Editing a minibinder against a Trm112 family protein

The target is a Trm112 family protein from a Poribacteria bacterium.

Target sequence: MPIKEDLLQILCCPITKIPVRMLEPAELEQVNHQIATTKVANVGGEIVERPLDEGLITENDQTIYRVTANIPNMIPDEGIPVVTDLLSLTNS

Starting binder sequence: SSLSASVKETIEKAKRIAEEFKEQIKENPELKGRIHAAVFRDPEKNTVIVIFFDGRNPEKIEKLKKEPGAVGISNLGDDEGFKEFMDALDEIAQ

The predicted pose of the binder on its target:
Amino acid sequence: MPIKEDLLQILCCPITKIPVRMLEPAELEQVNHQIATTKVANVGGEIVERPLDEGLITENDQTIYRVTANIPNMIPDEGIPVVTDLLSLTNS
Amino acid sequence: SSLSASVKETIEKAKRIAEEFKEQIKENPELKGRIHAAVFRDPEKNTVIVIFFDGRNPEKIEKLKKEPGAVGISNLGDDEGFKEFMDALDEIAQ
């Protein structure tokens, strides 16, 4: 079941309070490609080893939070920082 | 009311979402130990932040309890945890 609009409306980055949106399918594919081909670290310094089923991204495109089984795992240390100089997450 | 409309709206939506998660747990009991919620208050702005997360890692739960403004962390798959979450939101709404 997809994440409902009401959930998205109340969710924000727990650190910056910036609202989040769902990663689009092309963005999800790009992030999962990076997870599979490089060492992607979360905020806590842990390497992300599993692909995302779905993701949330802050509206300023700075941080991704994984969603698994419709659980938006918004633990601050498990956020995935977006490194814009390595790739474009817009998948243009 | 002295409570801001934004805080009240957030509380109402968070409660509805928690009820939806409780229904999802009925359909998939594996989620029982996973779906957790945390409530934080910003004392400067009298605002509320609700997050949901996978609560299988006790170290992450303990770290969340240390975050500024932490009100409580609840296992939504447990009837007492669900009640604690709903009561915490009701207390803020007062």
């Amino acid at each position: 079941m997809p994440i409902k609009e009401d959930l998205l409306q109340i969710l924000c980055c727990p650190i910056t309070k910036i609202p989040v949106r769902m990663l689009e399918p092309a963005e999800l594919e790009q992030v999962n490609h990076q997870i599979a081909t490089t060492k992607v670290a979360n905020v806590g310094g842990e390497i992300v080893e599993r692909p995302l089923d779905e993701g949330l991204i802050t509206e300023n495109d700075q941080t991704i939070y994984r969603v698994t089984a419709n659980i938006p795992n918004m633990i601050p240390d498990e956020g995935i920082p977006v490194v814009t100089d390595l790739l474009s997450l817009t998948n243009s | 009311s002295s409570l801001s409309a934004s805080v009240k709206e957030t509380i109402e939506k968070a409660k509805r979402i928690a009820e939806e998660f409780k229904e999802q747990i009925k359909e998939n009991p594996e989620l029982k130990g996973r779906i957790h919620a945390a409530v934080f208050r910003d004392p400067e702005k009298n605002t509320v932040i609700v997050i949901f997360f996978d609560g299988r890692n006790p170290e992450k739960i303990e770290k969340l309890k240390k975050e500024p403004g932490a009100v409580g962390i609840s296992n939504l798959g447990d009837d007492e945890g669900f009640k604690e979450f709903m009561d915490a939101l009701d207390e803020i709404a007062q």

All structures and outcomes described here are computed predictions, and none has been tested in an experiment.

Trial 1 makes the binder edits Q24L, I51M and F53D, and is predicted to bind worse than the starting design. The binder's Phe53 lies against target Asn73 and Ile75, and its Ile51 against target Met74. Both replacements only graze the target, and neighboring binder Asp54 loses its backbone hydrogen bond to target Asn73. Position 24 has little contact either way, so poorer packing along the binder's second strand is the likely cause.

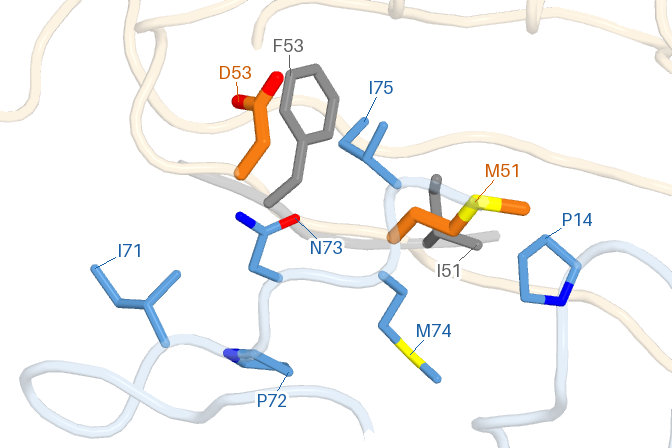
F53D and I51M near target Asn73, Met74 and Ile75, with old side chains in gray, new ones in orange and target residues in blue. In every panel, a dashed line is a polar contact in that particular model; a bond that most other predictions lack is treated as absent in the text.

Trial 2, I17V, leaves predicted binding about the same. Valine is one carbon smaller but still reaches target Leu7 and Ile10 from the binder's first helix. Nearby, binder Glu20 loses its salt bridge to target Lys4, with no clear net cost. The starting design remains the running best.

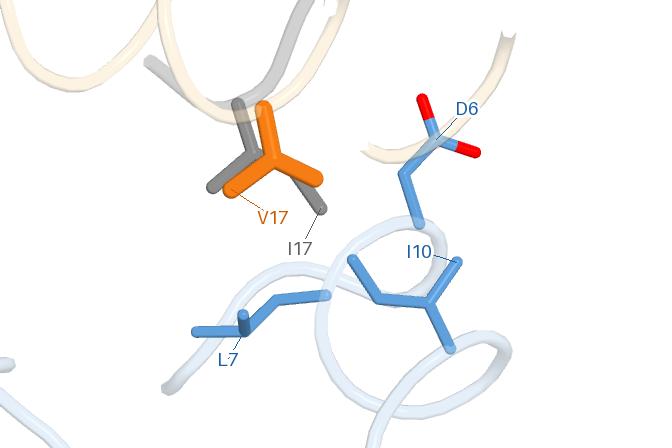
I17V beside target Asp6, Leu7 and Ile10.

Trial 3 pairs E20A with F52V and comes out behind in the prediction. Alanine removes the salt bridge to target Lys4. Valine keeps the backbone hydrogen bond to target Met74 but lacks the ring's contacts with target Leu7 and Pro72. The binder shifts, and its Lys13 and Arg16 lose polar bonds to target Gln9 and Asp6. Either edit, or both, could be responsible.

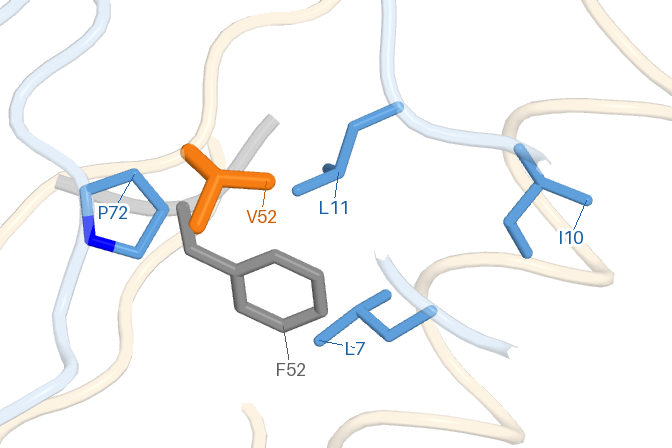
F52V with target Leu7, Ile10, Leu11 and Pro72.

Trial 4, A14R with K60I, is strongly disfavored by the calculation. No reliable complex emerges, so only the old contacts offer clues. Binder Ala14 sits close to target Ile10, where arginine may not fit. Binder Lys60, on the second helix, forms salt bridges with target Glu46 and Glu78, which isoleucine cannot do.

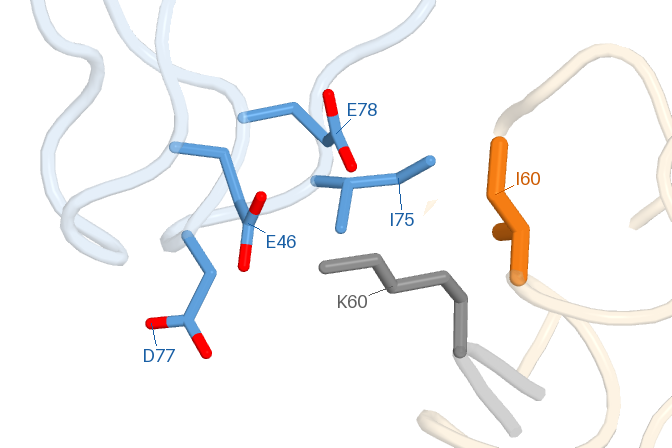
K60I with target Glu46, Ile75, Asp77 and Glu78.

Trial 5 combines F52I and D54L and is predicted to bind far worse. Again the binder cannot be placed with confidence. Binder positions 52 and 54 normally make backbone hydrogen bonds to target Met74 and Asn73, and changing both side chains may disturb the shape of that stretch.

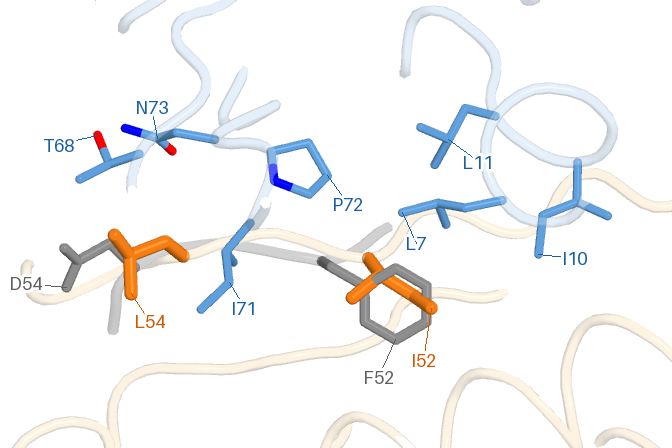
F52I and D54L near target Leu7, Ile71, Pro72 and Asn73.

In trial 6, F52N alone makes little difference to the prediction and is not kept. The ring's packing disappears, but the backbone bond to target Met74 survives. As the binder shifts, its Phe21 meets target Leu7 and its Ile17 meets target Leu11, perhaps compensating. Losing the ring therefore seems insufficient to explain trials 3 and 5.

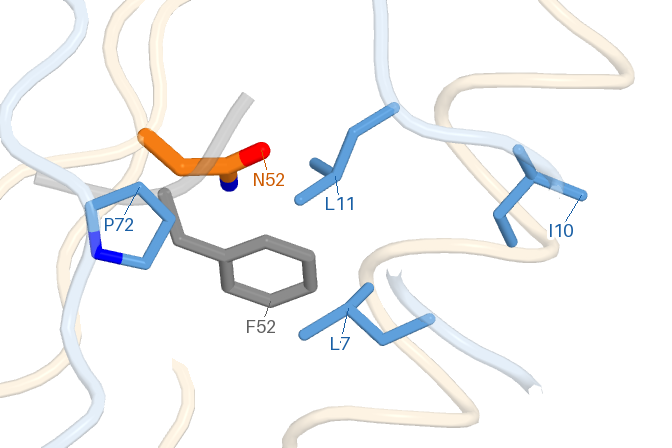
F52N with target Leu7, Ile10, Leu11 and Pro72.

Trial 7 makes I17V, I49G and E67T, which together are predicted to improve binding. Glycine gives up the packing of binder Ile49 against target Cys12 and Lys17, yet contacts grow elsewhere. Binder Val17 touches target Ile3 and Asp6 as well as Leu7 and Ile10, binder Ala14 settles against target Ile10, and binder Phe40 meets target Pro14. The new Thr67, in a loop, only brushes the target. Removing bulk may let the surfaces fit more closely, and since I17V alone is neutral, the other edits probably contribute. All three are carried forward in the new running best.

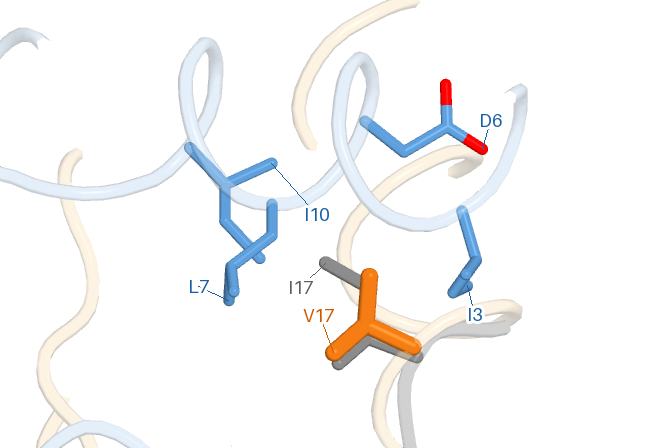
I17V among target Ile3, Asp6, Leu7 and Ile10.

Trial 8, P68S, comes out ahead in the prediction and joins the running best. This binder loop position makes a backbone hydrogen bond to target Lys17 with either residue, while binder Phe53 gains contact with target Met74. Releasing proline's backbone constraint may help the loop settle, though the local contacts do not explain the gain.

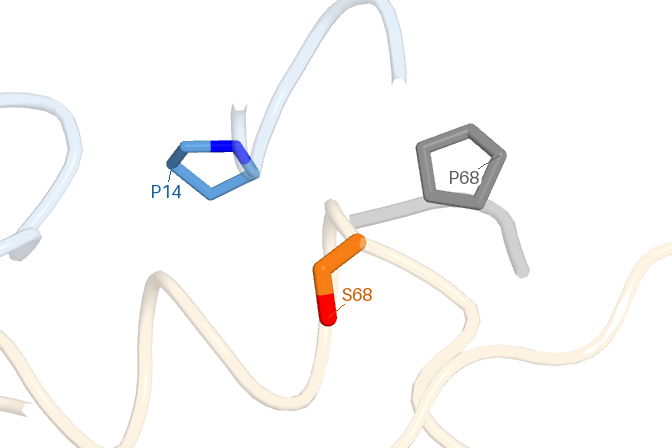
P68S near target Pro14.

Trial 9, Q24F with F52L, is disfavored by the calculation. Binder Phe24 finds target Met1. Leucine at 52 keeps contact with target Leu7 and adds Pro72, but loses target Ile10 and Leu11, which the ring covers in the running best. Less complete filling of this hydrophobic patch may outweigh the new contacts, although neither edit is tested alone.

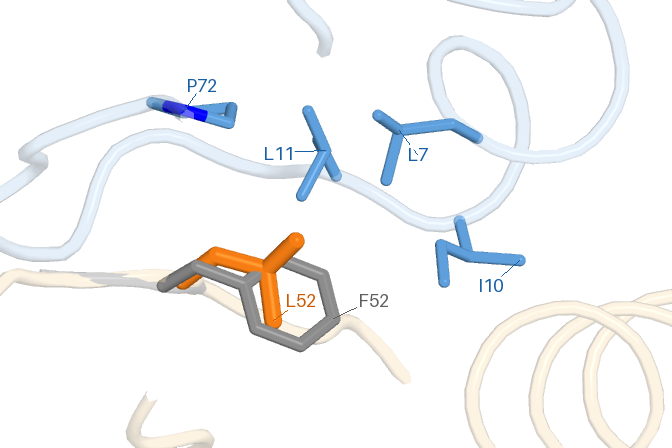
F52L with target Leu7, Ile10, Leu11 and Pro72.

Trial 10 introduces T10L, A14W and K60Y, and is predicted to impair binding greatly. The calculation finds no dependable arrangement of the pair. Binder Thr10 and Ala14 both rest against target Ile10, so larger residues, especially tryptophan, could crowd it. Tyrosine also removes the charge that pairs with target Glu46 and Glu78.

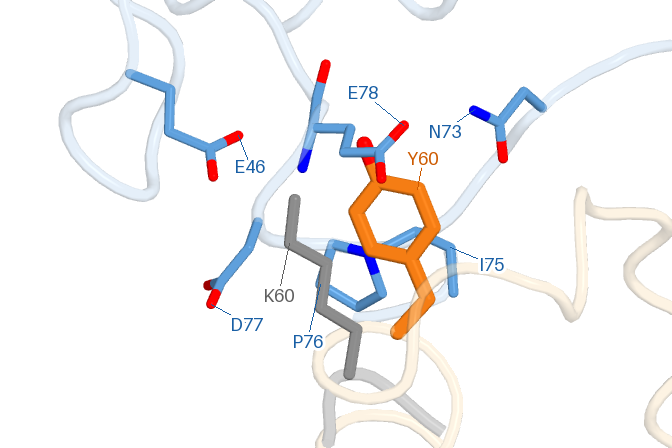
K60Y, laid onto the earlier design's pose, near target Glu46, Ile75 and Glu78.

Trial 11, with F21Y, K60D and S68E, comes out far behind in the prediction. Binder Tyr21 adds a hydrogen bond to the backbone of target Asn70. However, binder Asp60 replaces the salt bridges with a negative charge near target Glu78, and binder Glu68 loses the loop's bond to target Lys17. The edits' separate costs are unclear.

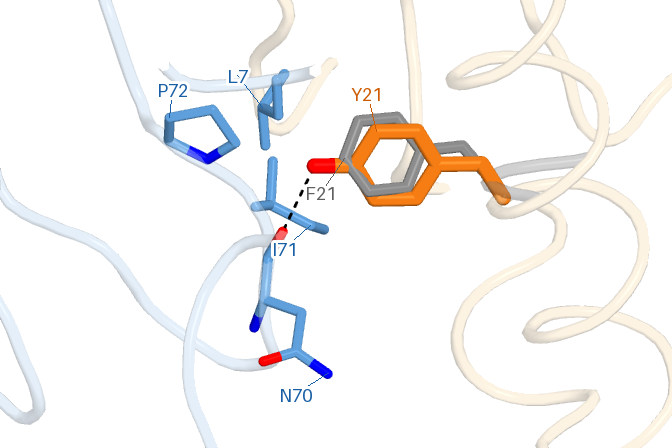
F21Y with target Leu7, Asn70, Ile71 and Pro72.

Trial 12 pairs F40M with K60D and is favored by the calculation. On the binder's first strand, methionine covers target Cys12, Pro14 and Lys17 just as phenylalanine does, and binder Asp42 now reaches that lysine too. The flexible chain may fit this surface more comfortably. Binder Asp60 still touches target Ile75 but again faces a like charge at target Glu78. The old salt bridges thus appear dispensable, and K60D alone is unlikely to explain trial 11. Both edits enter the running best.

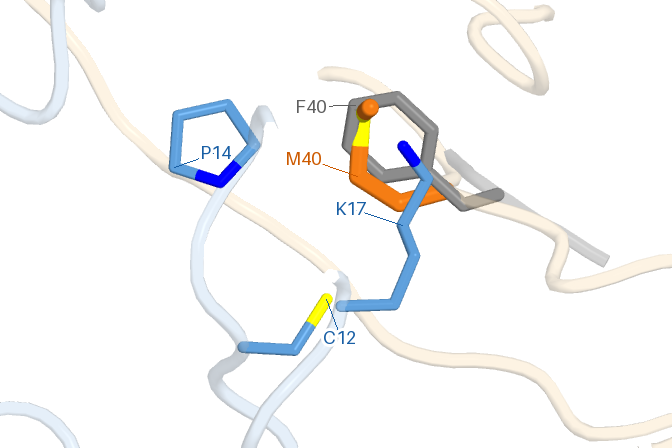
F40M against target Cys12, Pro14 and Lys17.

Trial 13, T10L with M40D, is predicted to bind far worse. Leucine preserves the contact with target Ile10. Aspartate gains a salt bridge to target Lys17 but lets go of target Pro14, and binder Ile51 parts from target Met74. A charge is probably a poor substitute for nonpolar coverage here, though T10L may share the blame.

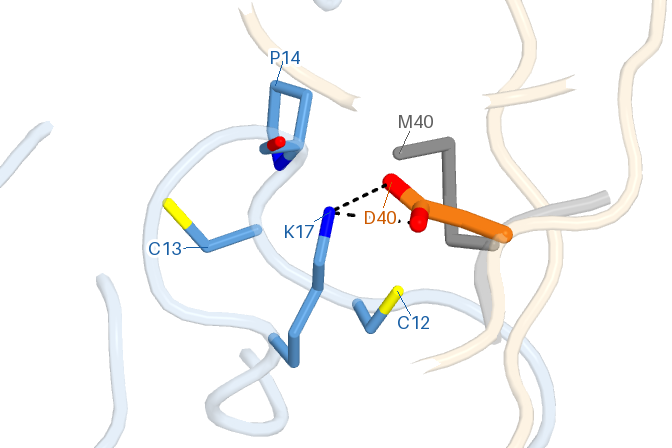
M40D with target Cys12, Cys13, Pro14 and Lys17.

Trial 14 makes F21Y, D42E and D54T, and the calculation strongly disfavors it. Binder Tyr21 again bonds to the backbone of target Asn70, and binder Glu42 stays against target Lys17. Binder Thr54 keeps the bond to target Asn73 while adding contact with Ile71. These contacts do not explain the drop. F21Y is shared with trial 11, so a cost of burying its hydroxyl is one possibility.

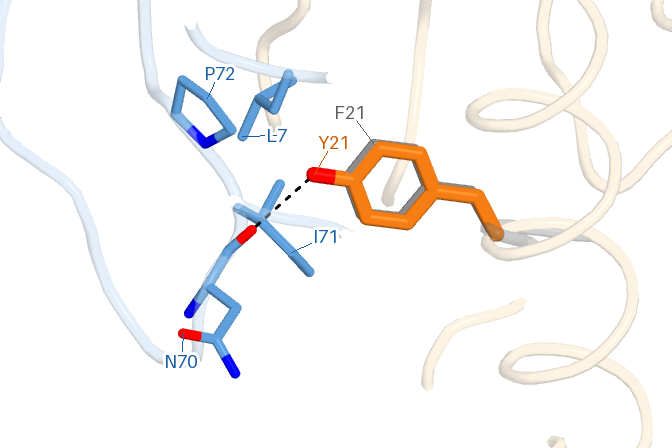
F21Y beside target Leu7, Asn70, Ile71 and Pro72.

Trial 15, K13T with I51L, falls far behind in the prediction. Threonine retains the hydrogen bond to target Gln9 but no longer packs against it, while leucine keeps target Pro14 and Met74 covered. Elsewhere, backbone hydrogen bonds break between binder Val50 and target Cys12, and between binder Ser68 and target Lys17. Modest changes in side-chain shape may be pulling the strand and loop out of alignment.

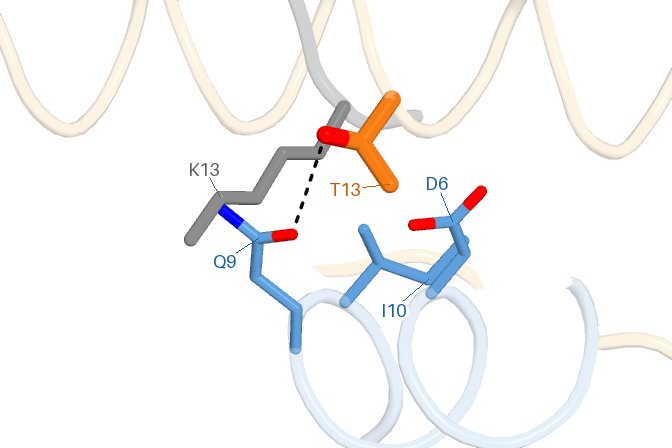
K13T with target Asp6, Gln9 and Ile10.

Trial 16 combines R41Q and F53T, which are predicted to impair binding severely. Binder position 41 hardly meets the target with either residue. Threonine at 53 still touches target Ile75, but trades packing against target Asn73 for a hydrogen bond. Together with trial 1, this suggests that a small polar residue replaces the ring's broad surface poorly.

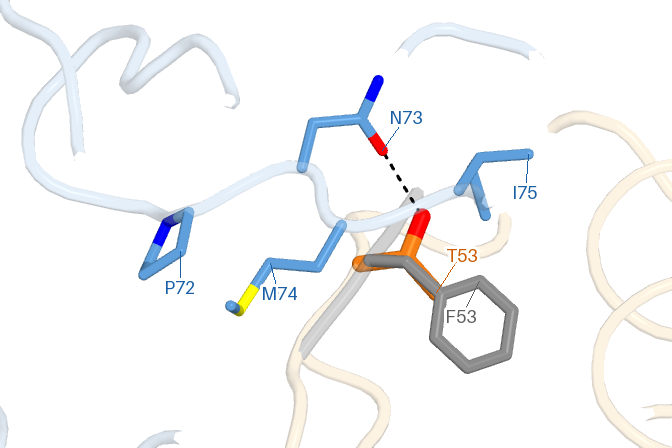
F53T beside target Pro72, Asn73, Met74 and Ile75.

Trial 17, K13S with D54S, is heavily disfavored by the calculation. No trustworthy placement is found. In the running best, binder Lys13 lies across target Asp6, Gln9 and Ile10, a span serine is probably too short to cover. Changing binder Asp54 may also unsettle the backbone bond to target Asn73.

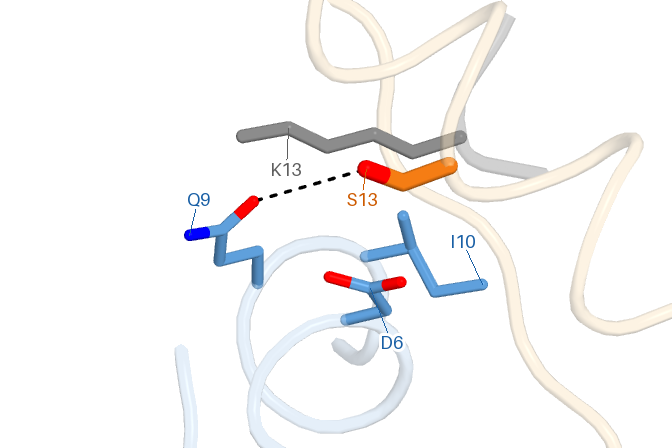
K13S with target Asp6, Gln9 and Ile10.

The overall best is the design from trial 12, carrying I17V, F40M, I49G, K60D, E67T and P68S. It is predicted to bind far better than the starting design, and its interface is modelled with confidence.

Final binder sequence: SSLSASVKETIEKAKRVAEEFKEQIKENPELKGRIHAAVMRDPEKNTVGVIFFDGRNPEDIEKLKKTSGAVGISNLGDDEGFKEFMDALDEIAQ

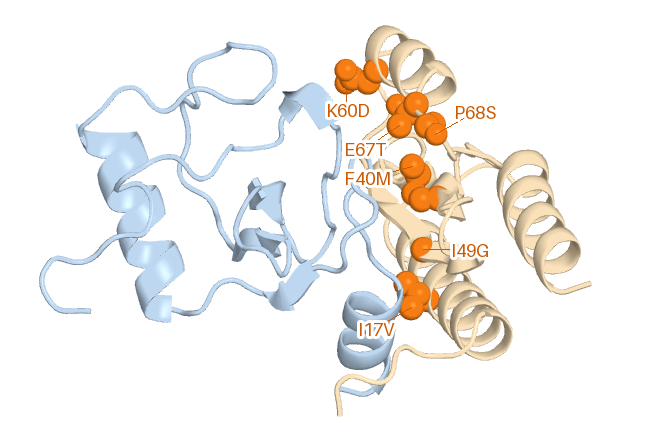
The whole final complex, with the target in pale blue, the binder in pale orange and side chains that differ from the start as orange spheres.

The predictions favor a binder that pairs its backbone with this target and surrounds those bonds with well-fitted nonpolar side chains. Binder Val50 bonds to the backbone of target Ile10 and Cys12, and binder Phe52 to that of target Met74, while binder Asp54 and Ser68 hold target Asn73 and Lys17. Around them, the favored design has isoleucine at 51, aromatic rings at 52 and 53, glycine at 49, and a flexible hydrophobic residue at 40 over target Pro14. On the binder's first helix, it has a long side chain at 13, a small one at 14 and a compact hydrophobic one at 17, facing the target helix around Leu7 and Ile10.

The predictions argue against bulk at binder position 14, a negative charge at 40, tyrosine at 21, and small polar residues at 13 or 53, although each of these warnings rests on combined edits. Extra hydrogen bonds and salt bridges repeatedly appear in disfavored designs, so preserving packing and backbone pairing looks like the better guide.